Editing a minibinder against a bacterial mitomycin resistance protein

We start with a 63-residue minibinder that rests its second and third helices against the target, a bacterial mitomycin resistance protein.

Here is the starting design: SEELRRQAEEFIARFTERLRRRNMSLEDLGITEEELESFFRDKKKDGKSNEEIFRTLKKFFGL

And here is the target: MNPAKVRRDRLEALTDLPNIGPSMAGDLRLLGLRHPRELAGQDAFKLYRRLCELTGCRQDPCVLDTLLSVVDFADGGDAKPWWHYTEQRKARWPSL

Here is the predicted structure of the unmutated complex.
Amino acid sequence: MNPAKVRRDRLEALTDLPNIGPSMAGDLRLLGLRHPRELAGQDAFKLYRRLCELTGCRQDPCVLDTLLSVVDFADGGDAKPWWHYTEQRKARWPSL
Amino acid sequence: SEELRRQAEEFIARFTERLRRRNMSLEDLGITEEELESFFRDKKKDGKSNEEIFRTLKKFFGL
């Protein structure tokens, strides 16, 4: 969902999370995550690595940016676009 | 730099036209032209093709 439209009191489907469309919702289900509340306390990099393992493909680094955004939101942070996380992701994991 | 600027303008125009065919705008996605240009330039620096960048945007915007 567009982060500007996200409502914390209306979190029922994975697509209610910021930056999560149908494709990313499928990836979250592959990771065993079924409800937005389950993103709280998750390690975005561990989720990214696990997704790469499960799919047998290196995922685009924007997948990590998106995972950073939804974990931050579920932990109580503001809903922000995934590209707001790119700079910090490049600083922390420069080889991706 | 002039060539990358031209490529960014062409990419933005193509992406915006695809949105228009869906009765959508960049505003509906919550991204400005400036942000989309910055995203495109960053991906080109990483060696991504235009088609790879389109696929990424489609994936994350749910298009």
């Amino acid at each position: 969902m567009n982060p500007a439209k996200v409502r914390r009191d209306r979190l029922e489907a994975l697509t209610d999370l910021p930056n999560i469309g149908p494709s990313m919702a499928g990836d979250l289900r592959l990771l065993g995550l079924r409800h937005p509340r389950e993103l709280a306390g998750q390690d975005a990099f561990k989720l990214y690595r696990r997704l790469c393992e499960l799919t047998g493909c290196r995922q685009d680094p924007c997948v990590l940016d998106t995972l950073l955004s939804v974990v931050d939101f579920a932990d109580g942070g503001d809903a922000k676009p995934w590209w707001h996380y790119t700079e910090q992701r490049k600083a922390r994991w420069p080889s991706l | 730099s002039e060539e990358l600027r031209r490529q960014a303008e062409e990419f933005i125009a193509r992406f915006t036209e695809r949105l228009r065919r869906r009765n959508m705008s960049l505003e509906d996605l919550g991204i400005t032209e400036e942000e989309l240009e910055s995203f495109f330039r960053d991906k080109k620096k990483d060696g991504k093709s235009n088609e790879e960048i389109f696929r990424t945007l489609k994936k994350f915007f749910g298009l």

Binder Phe39, Phe60 and Phe61 cover a largely nonpolar patch around target Met24, Cys62, Trp82 and Trp83. Nearby, binder Asp42, Lys43 and Lys59 form salt bridges with target Lys90, Asp60 and Asp27, respectively. Every structure and outcome here comes from computation, with nothing measured. We compare each mutant with the parent, the best design so far.

1. We begin with p.Glu34Ala + p.Gly62Asp. Glu34, in helix 2, has no steady target contact, and Gly62, in the tail, grazes target Pro22. The mutant ranks better and becomes the parent. Asp62 lies against target Gly21 and Pro22, and binder Glu35 gains a hydrogen bond to target His84. The added contact may help, as may alanine's preference for helices.

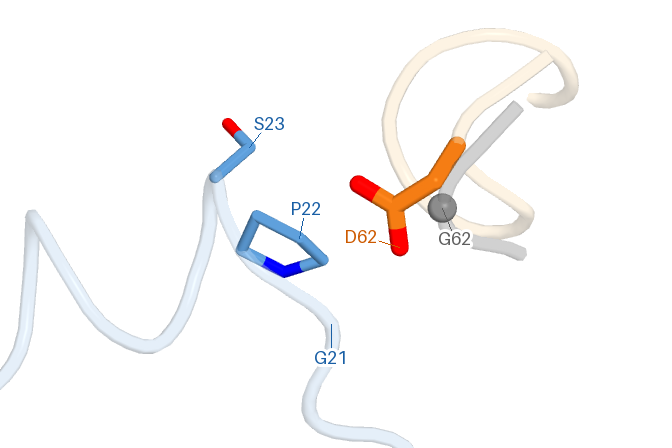
Binder p.Gly62Asp beside target Gly21, Pro22 and Ser23, with the old residue gray, the new orange and the target blue. The close-ups each come from a single predicted structure, whose polar contacts are dashed; a bond that most other predictions lack is treated as absent in the text.

2. Next comes p.Lys43Leu + p.Asp62Leu, replacing the helix 2 partner of target Asp60 and the tail contact with target Gly21 and Pro22. This ranks far worse. The binder cannot be placed reliably, so we can only suspect that these sites dislike nonpolar replacements.

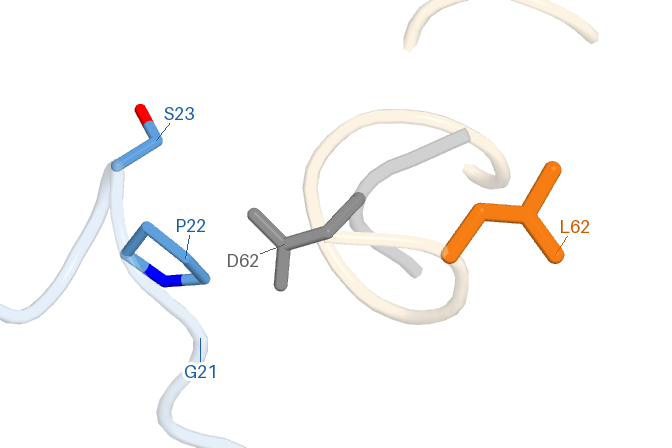
Binder p.Asp62Leu beside target Gly21, Pro22 and Ser23.

3. In p.Asp28Tyr + p.Thr56Trp, we change a loop residue whose backbone bonds to target Asn2 and a helix 3 residue touching target Cys62. Predicted binding is much worse. The backbone bond survives and Trp56 meets target Asp60 and Cys62, but binder Phe61 leaves target Trp82 and Trp83. The bulky ring may lever helix 3 away.

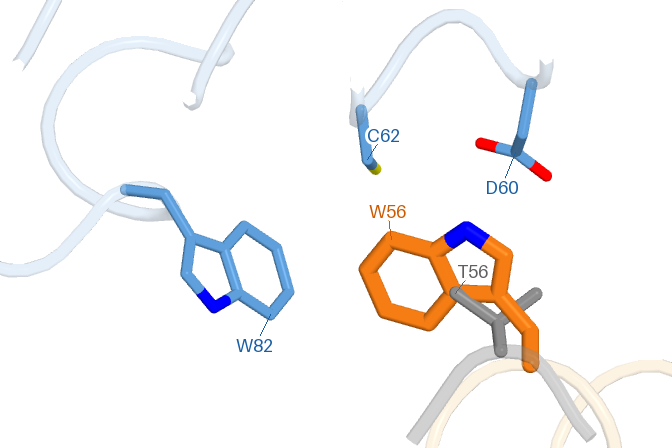
Binder p.Thr56Trp with target Asp60, Cys62 and Trp82.

4. Now take p.Asp46Tyr + p.Phe61Leu. In the parent, Asp46 in helix 2 pairs with target Lys90, and Phe61 in helix 3 rests on target Trp82 and Trp83. The modelled interface deteriorates sharply. Neither replacement keeps a steady contact, and binder Asp62 loses its packing too. The lost charge, the lost ring or both could be responsible.

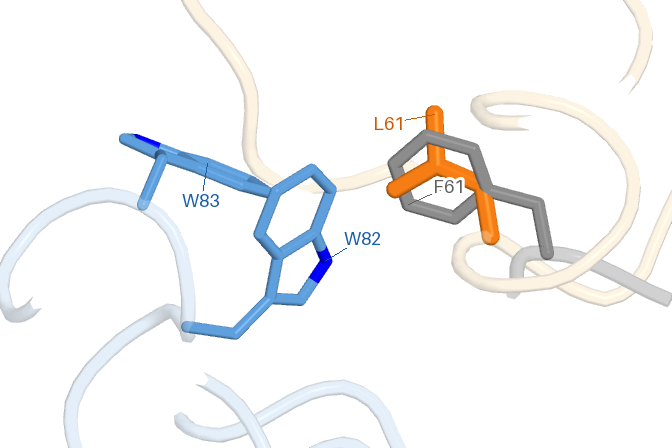
Binder p.Phe61Leu with target Trp82 and Trp83.

5. Consider p.Gly30Asn + p.Phe60Tyr. The loop glycine brushes target Asn2 and Trp83, while Phe60, in helix 3, nestles among target Met24, Cys62, Val63, Thr66 and Trp82. We get a far poorer predicted binder, with no dependable placement. A hydroxyl may be costly in that greasy pocket, or the loop may need glycine's flexibility.

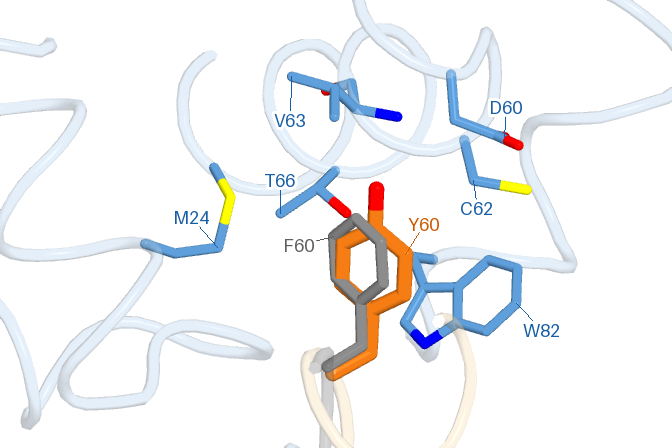
Binder p.Phe60Tyr amid target Met24, Cys62, Val63, Thr66 and Trp82.

6. With p.Glu35Met + p.Phe61Trp, we alter a helix 2 glutamate that hydrogen-bonds to target Trp83 and His84, and the ring spanning target Trp82 and Trp83. The pair is computed to be strongly unfavorable. Both new residues touch only target Trp83, and binder Asp46 loses its salt bridge. Methionine gives up the hydrogen bonds, and tryptophan may be too large to sit as phenylalanine does.

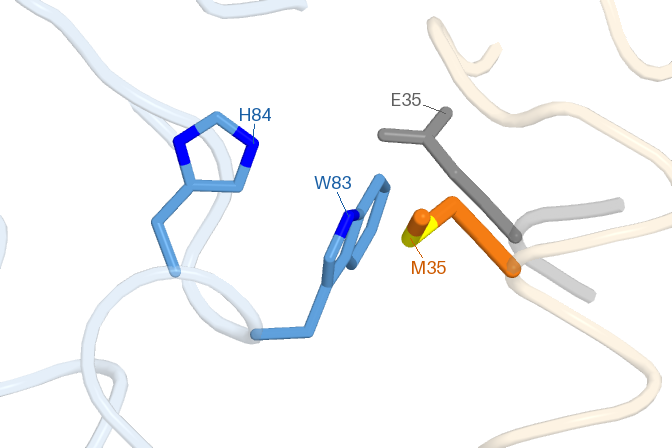
Binder p.Glu35Met near target Trp83 and His84.

7. We turn to p.Asp28Glu + p.Phe39Ile. Asp28 holds target Asn2 through its backbone, and Phe39, in helix 2, touches target Cys62 and Trp82. The modelled interface improves, and both edits carry forward. The backbone bond persists, Ile39 contacts target Trp82 and Trp83, and binder Leu57 reaches target Trp82 as binder Phe60 leaves it. Binder Asp62 also bonds to the backbone of target Ser23. A smaller residue at 39 plausibly lets the helices resettle.

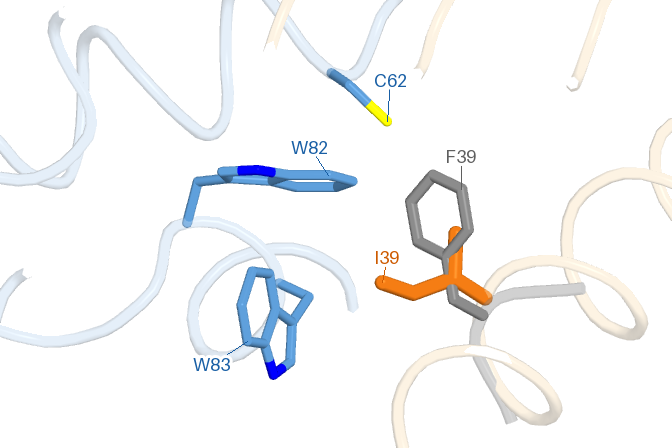
Binder p.Phe39Ile with target Cys62, Trp82 and Trp83.

8. Our next mutant, p.Ile31Met + p.Lys48Tyr, changes loop residues: Ile31 leans on target Trp83, and Lys48 sits near the likewise positive target Arg58. It is predicted to bind better and becomes the parent. Met31 keeps the tryptophan contact, while binder Tyr48, Glu35 and Thr56 gain hydrogen bonds to target Arg58, His84 and Asp60, respectively. Relief of repulsion may contribute, though we cannot separate it from the methionine's effect.

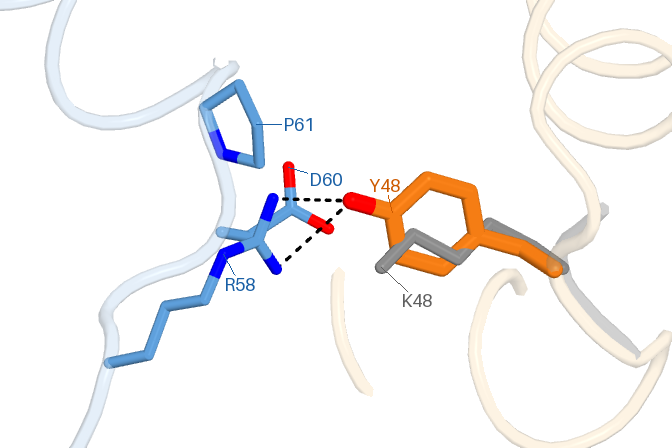
Binder p.Lys48Tyr near target Arg58, Asp60 and Pro61.

9. Both charges are preserved in p.Glu35Asp + p.Lys43Arg. Glu35 bonds to target Trp83 and His84, and Lys43 pairs with target Asp60 while touching target Cys62. The ranking hardly moves, so the parent stays. Arg43 does lysine's job. Asp35 still touches target Trp83 but loses the hydrogen bonds, which suggests they are dispensable.

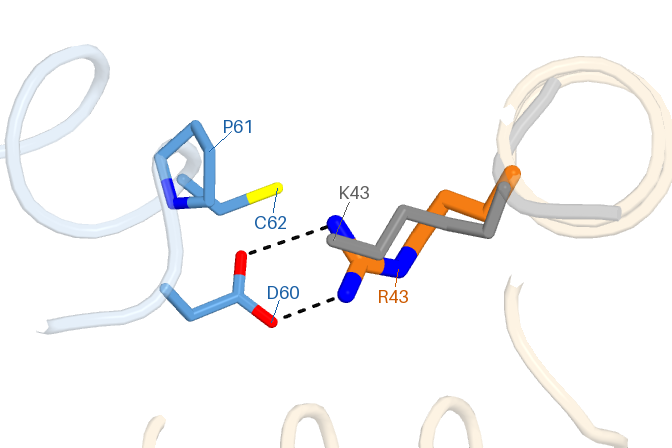
Binder p.Lys43Arg with target Asp60, Pro61 and Cys62.

10. Here we have p.Glu28Asp + p.Phe60Leu. Glu28 makes the backbone bond to target Asn2, and Phe60 now touches target Met24, Cys62 and Val63. This is a better predicted binder, and we keep both edits. The restored Asp28 bonds as before, Leu60 contacts target Met24, Cys62 and Trp82, and binder Phe61 regains target Trp82. Leucine may fit the rearranged pocket more comfortably.

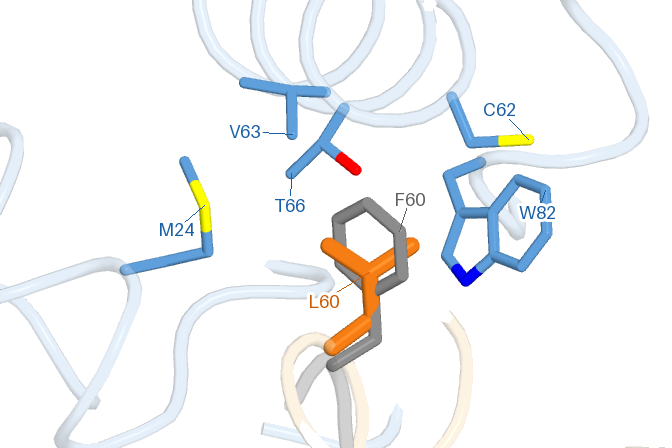
Binder p.Phe60Leu amid target Met24, Cys62, Val63, Thr66 and Trp82.

11. In p.Glu27Gly + p.Lys59Met, the outgoing loop glutamate skims target Asn2, and the helix 3 lysine pairs with target Asp27. Predicted binding is about the same, and the parent stands. Met59 settles against target Ser23 and Met24, so new packing perhaps offsets the lost salt bridge.

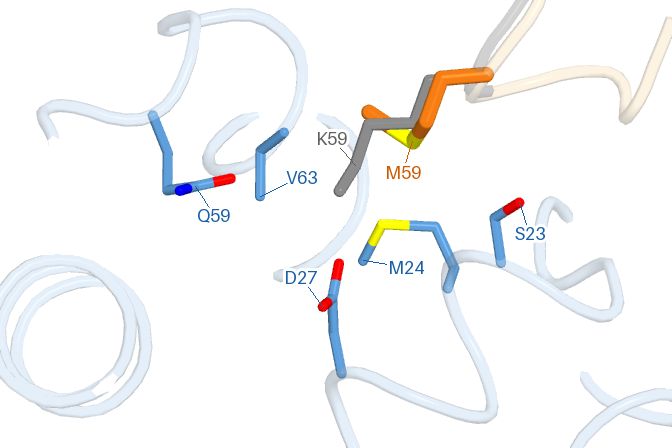
Binder p.Lys59Met near target Ser23, Met24 and Asp27.

12. The edits p.Gln7Met + p.Met24Leu fall in the binder's first helix and following loop, at positions without steady target contact. The mutant ranks about level and is not kept. Neither new side chain engages the target, which probably explains why.

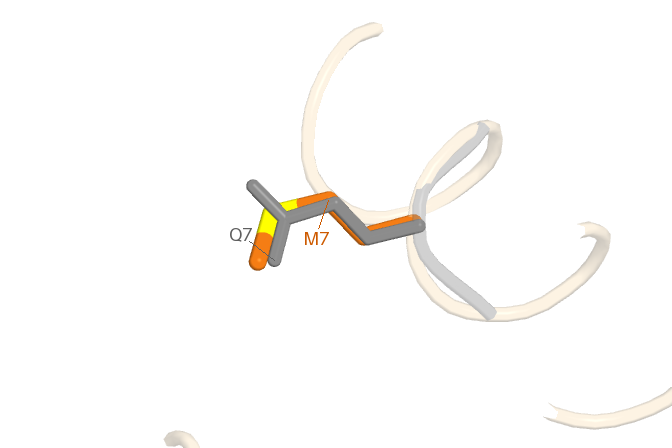
Binder p.Gln7Met, with no target residue near enough to draw.

13. Then comes p.Lys43Met + p.Leu60Ile. Lys43 engages target Asp60 and Cys62, and Leu60 touches target Met24, Cys62 and Trp82. This one ranks worse. Met43 keeps the packing without the salt bridge, Ile60 loses target Met24, and binder Tyr48 loses its hydrogen bond. Either the missing charge or isoleucine's different branching could account for it.

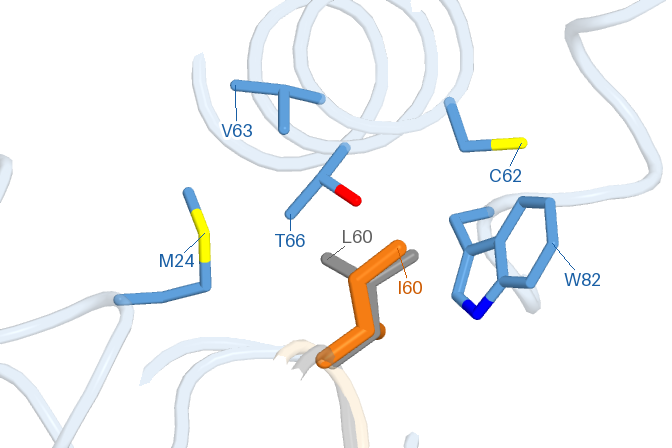
Binder p.Leu60Ile amid target Met24, Cys62, Val63, Thr66 and Trp82.

14. For p.Asp42Glu + p.Tyr48Asp, we start from a helix 2 salt bridge to target Lys90 and a loop hydrogen bond to target Arg58. The change is computed to be roughly neutral, leaving the parent in place. Glu42 keeps the bridge and adds packing on that lysine, while Asp48 loses the bond and approaches the negative target Asp60. These effects may cancel, or both may be small.

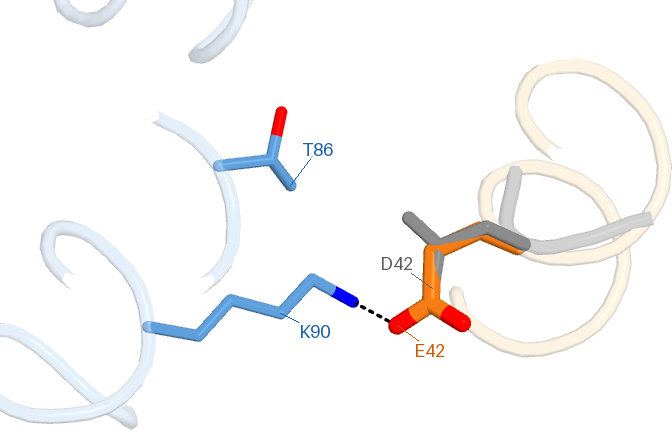
Binder p.Asp42Glu near target Thr86 and Lys90.

15. Now p.Lys43Arg + p.Asn50Asp changes the partner of target Asp60 and a helix 3 residue with no lasting contact. The ranking is much the same, and we retain the parent. Arg43 preserves the salt bridge and Asp50 stays uninvolved, suggesting that either positive side chain serves at 43.

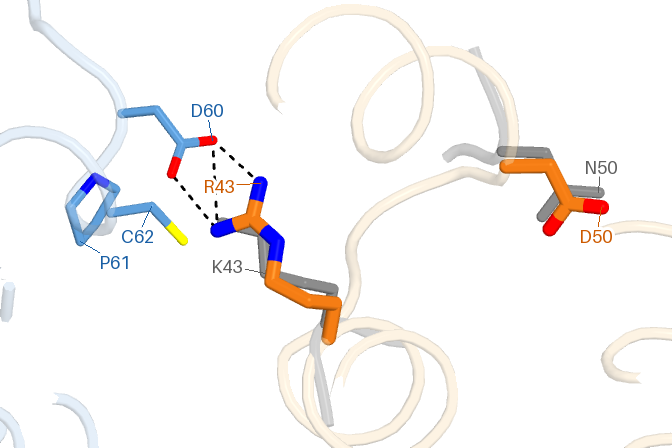
Binder p.Lys43Arg + p.Asn50Asp with target Asp60, Pro61 and Cys62.

16. Take p.Ile39Leu + p.Asp62Ser. Ile39 touches target Trp82 and Trp83, while Asp62 lies along target Gly21 and Pro22 and bonds to the backbone of target Ser23. The modelled interface fares about equally, so neither edit is adopted. Leu39 retains target Trp82, and Ser62 retains target Pro22 and the hydrogen bond, which apparently suffices.

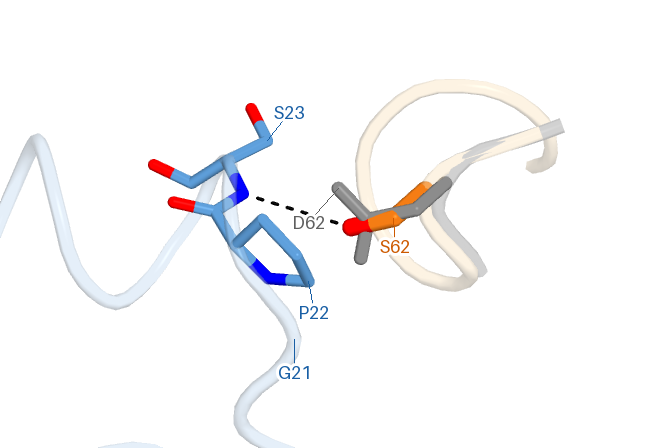
Binder p.Asp62Ser beside target Gly21, Pro22 and Ser23.

17. With p.Glu27Asp + p.Leu57Met, we edit a loop residue grazing target Asn2 and a helix 3 residue against target Trp82. Predicted binding holds about steady, and the parent remains. Both contacts persist, presumably because each replacement has similar chemistry.

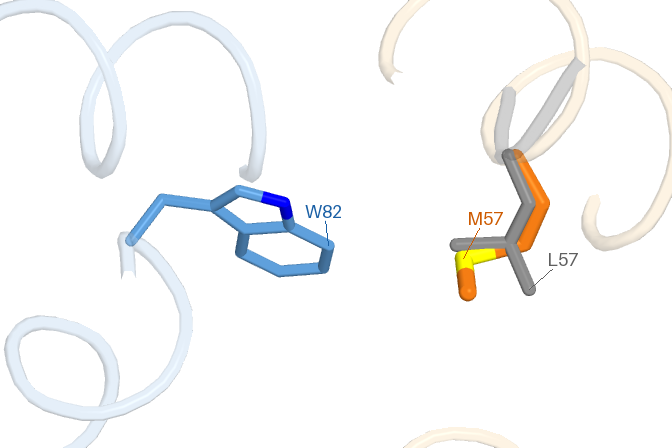
Binder p.Leu57Met with target Trp82.

18. In p.Tyr48Ala + p.Lys59Arg, we replace the hydrogen-bond partner of target Arg58 and the salt-bridge partner of target Asp27. The mutant ranks alongside the parent without replacing it. Arg59 keeps the bridge, while Ala48 has no steady contact, so the tyrosine's bond seems inessential.

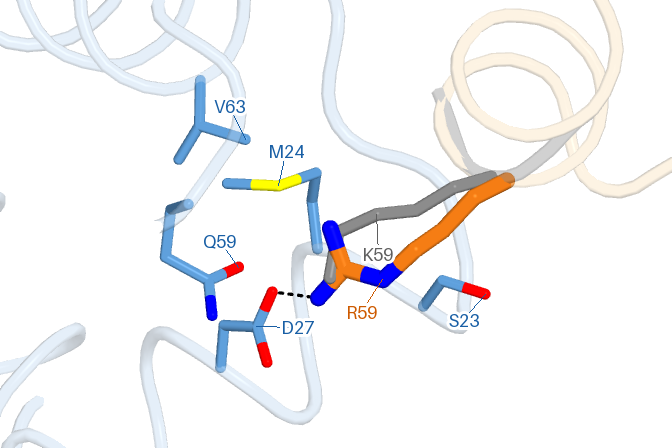
Binder p.Lys59Arg near target Ser23, Met24 and Asp27.

Our best design is therefore mutant 10, which differs from the start by p.Ile31Met + p.Glu34Ala + p.Phe39Ile + p.Lys48Tyr + p.Phe60Leu + p.Gly62Asp. It ranks far better than the starting design, and its interface is predicted with confidence.

Here is its sequence: SEELRRQAEEFIARFTERLRRRNMSLEDLGMTEAELESIFRDKKKDGYSNEEIFRTLKKLFDL

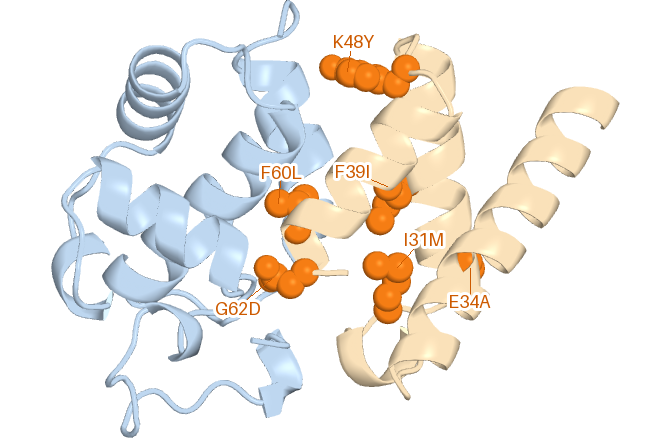
The final complex, with the target pale blue, the binder pale orange and side chains that differ from the start as orange spheres.

So what does this target want? Because the edits come in pairs, our lessons about single positions are inferences. The predictions favor a closely fitted nonpolar core over target Met24, Cys62, Trp82 and Trp83. On the binder, that means methionine at 31, isoleucine or leucine at 39, leucine or methionine at 57, leucine at 60 and phenylalanine at 61.

Around that core, they favor lysine or arginine at binder position 43 facing target Asp60, acids at 42 and 46 facing target Lys90, a compact threonine at 56, and aspartate or serine at 62. Either acid serves at 35, while 48 and 59 tolerate variety, although a positive charge near target Arg58 may be unhelpful. The predictions argue against removing the charge at 43, crowding 56 with tryptophan, putting tyrosine or isoleucine at 60, resizing the residue at 61, and placing leucine at 62.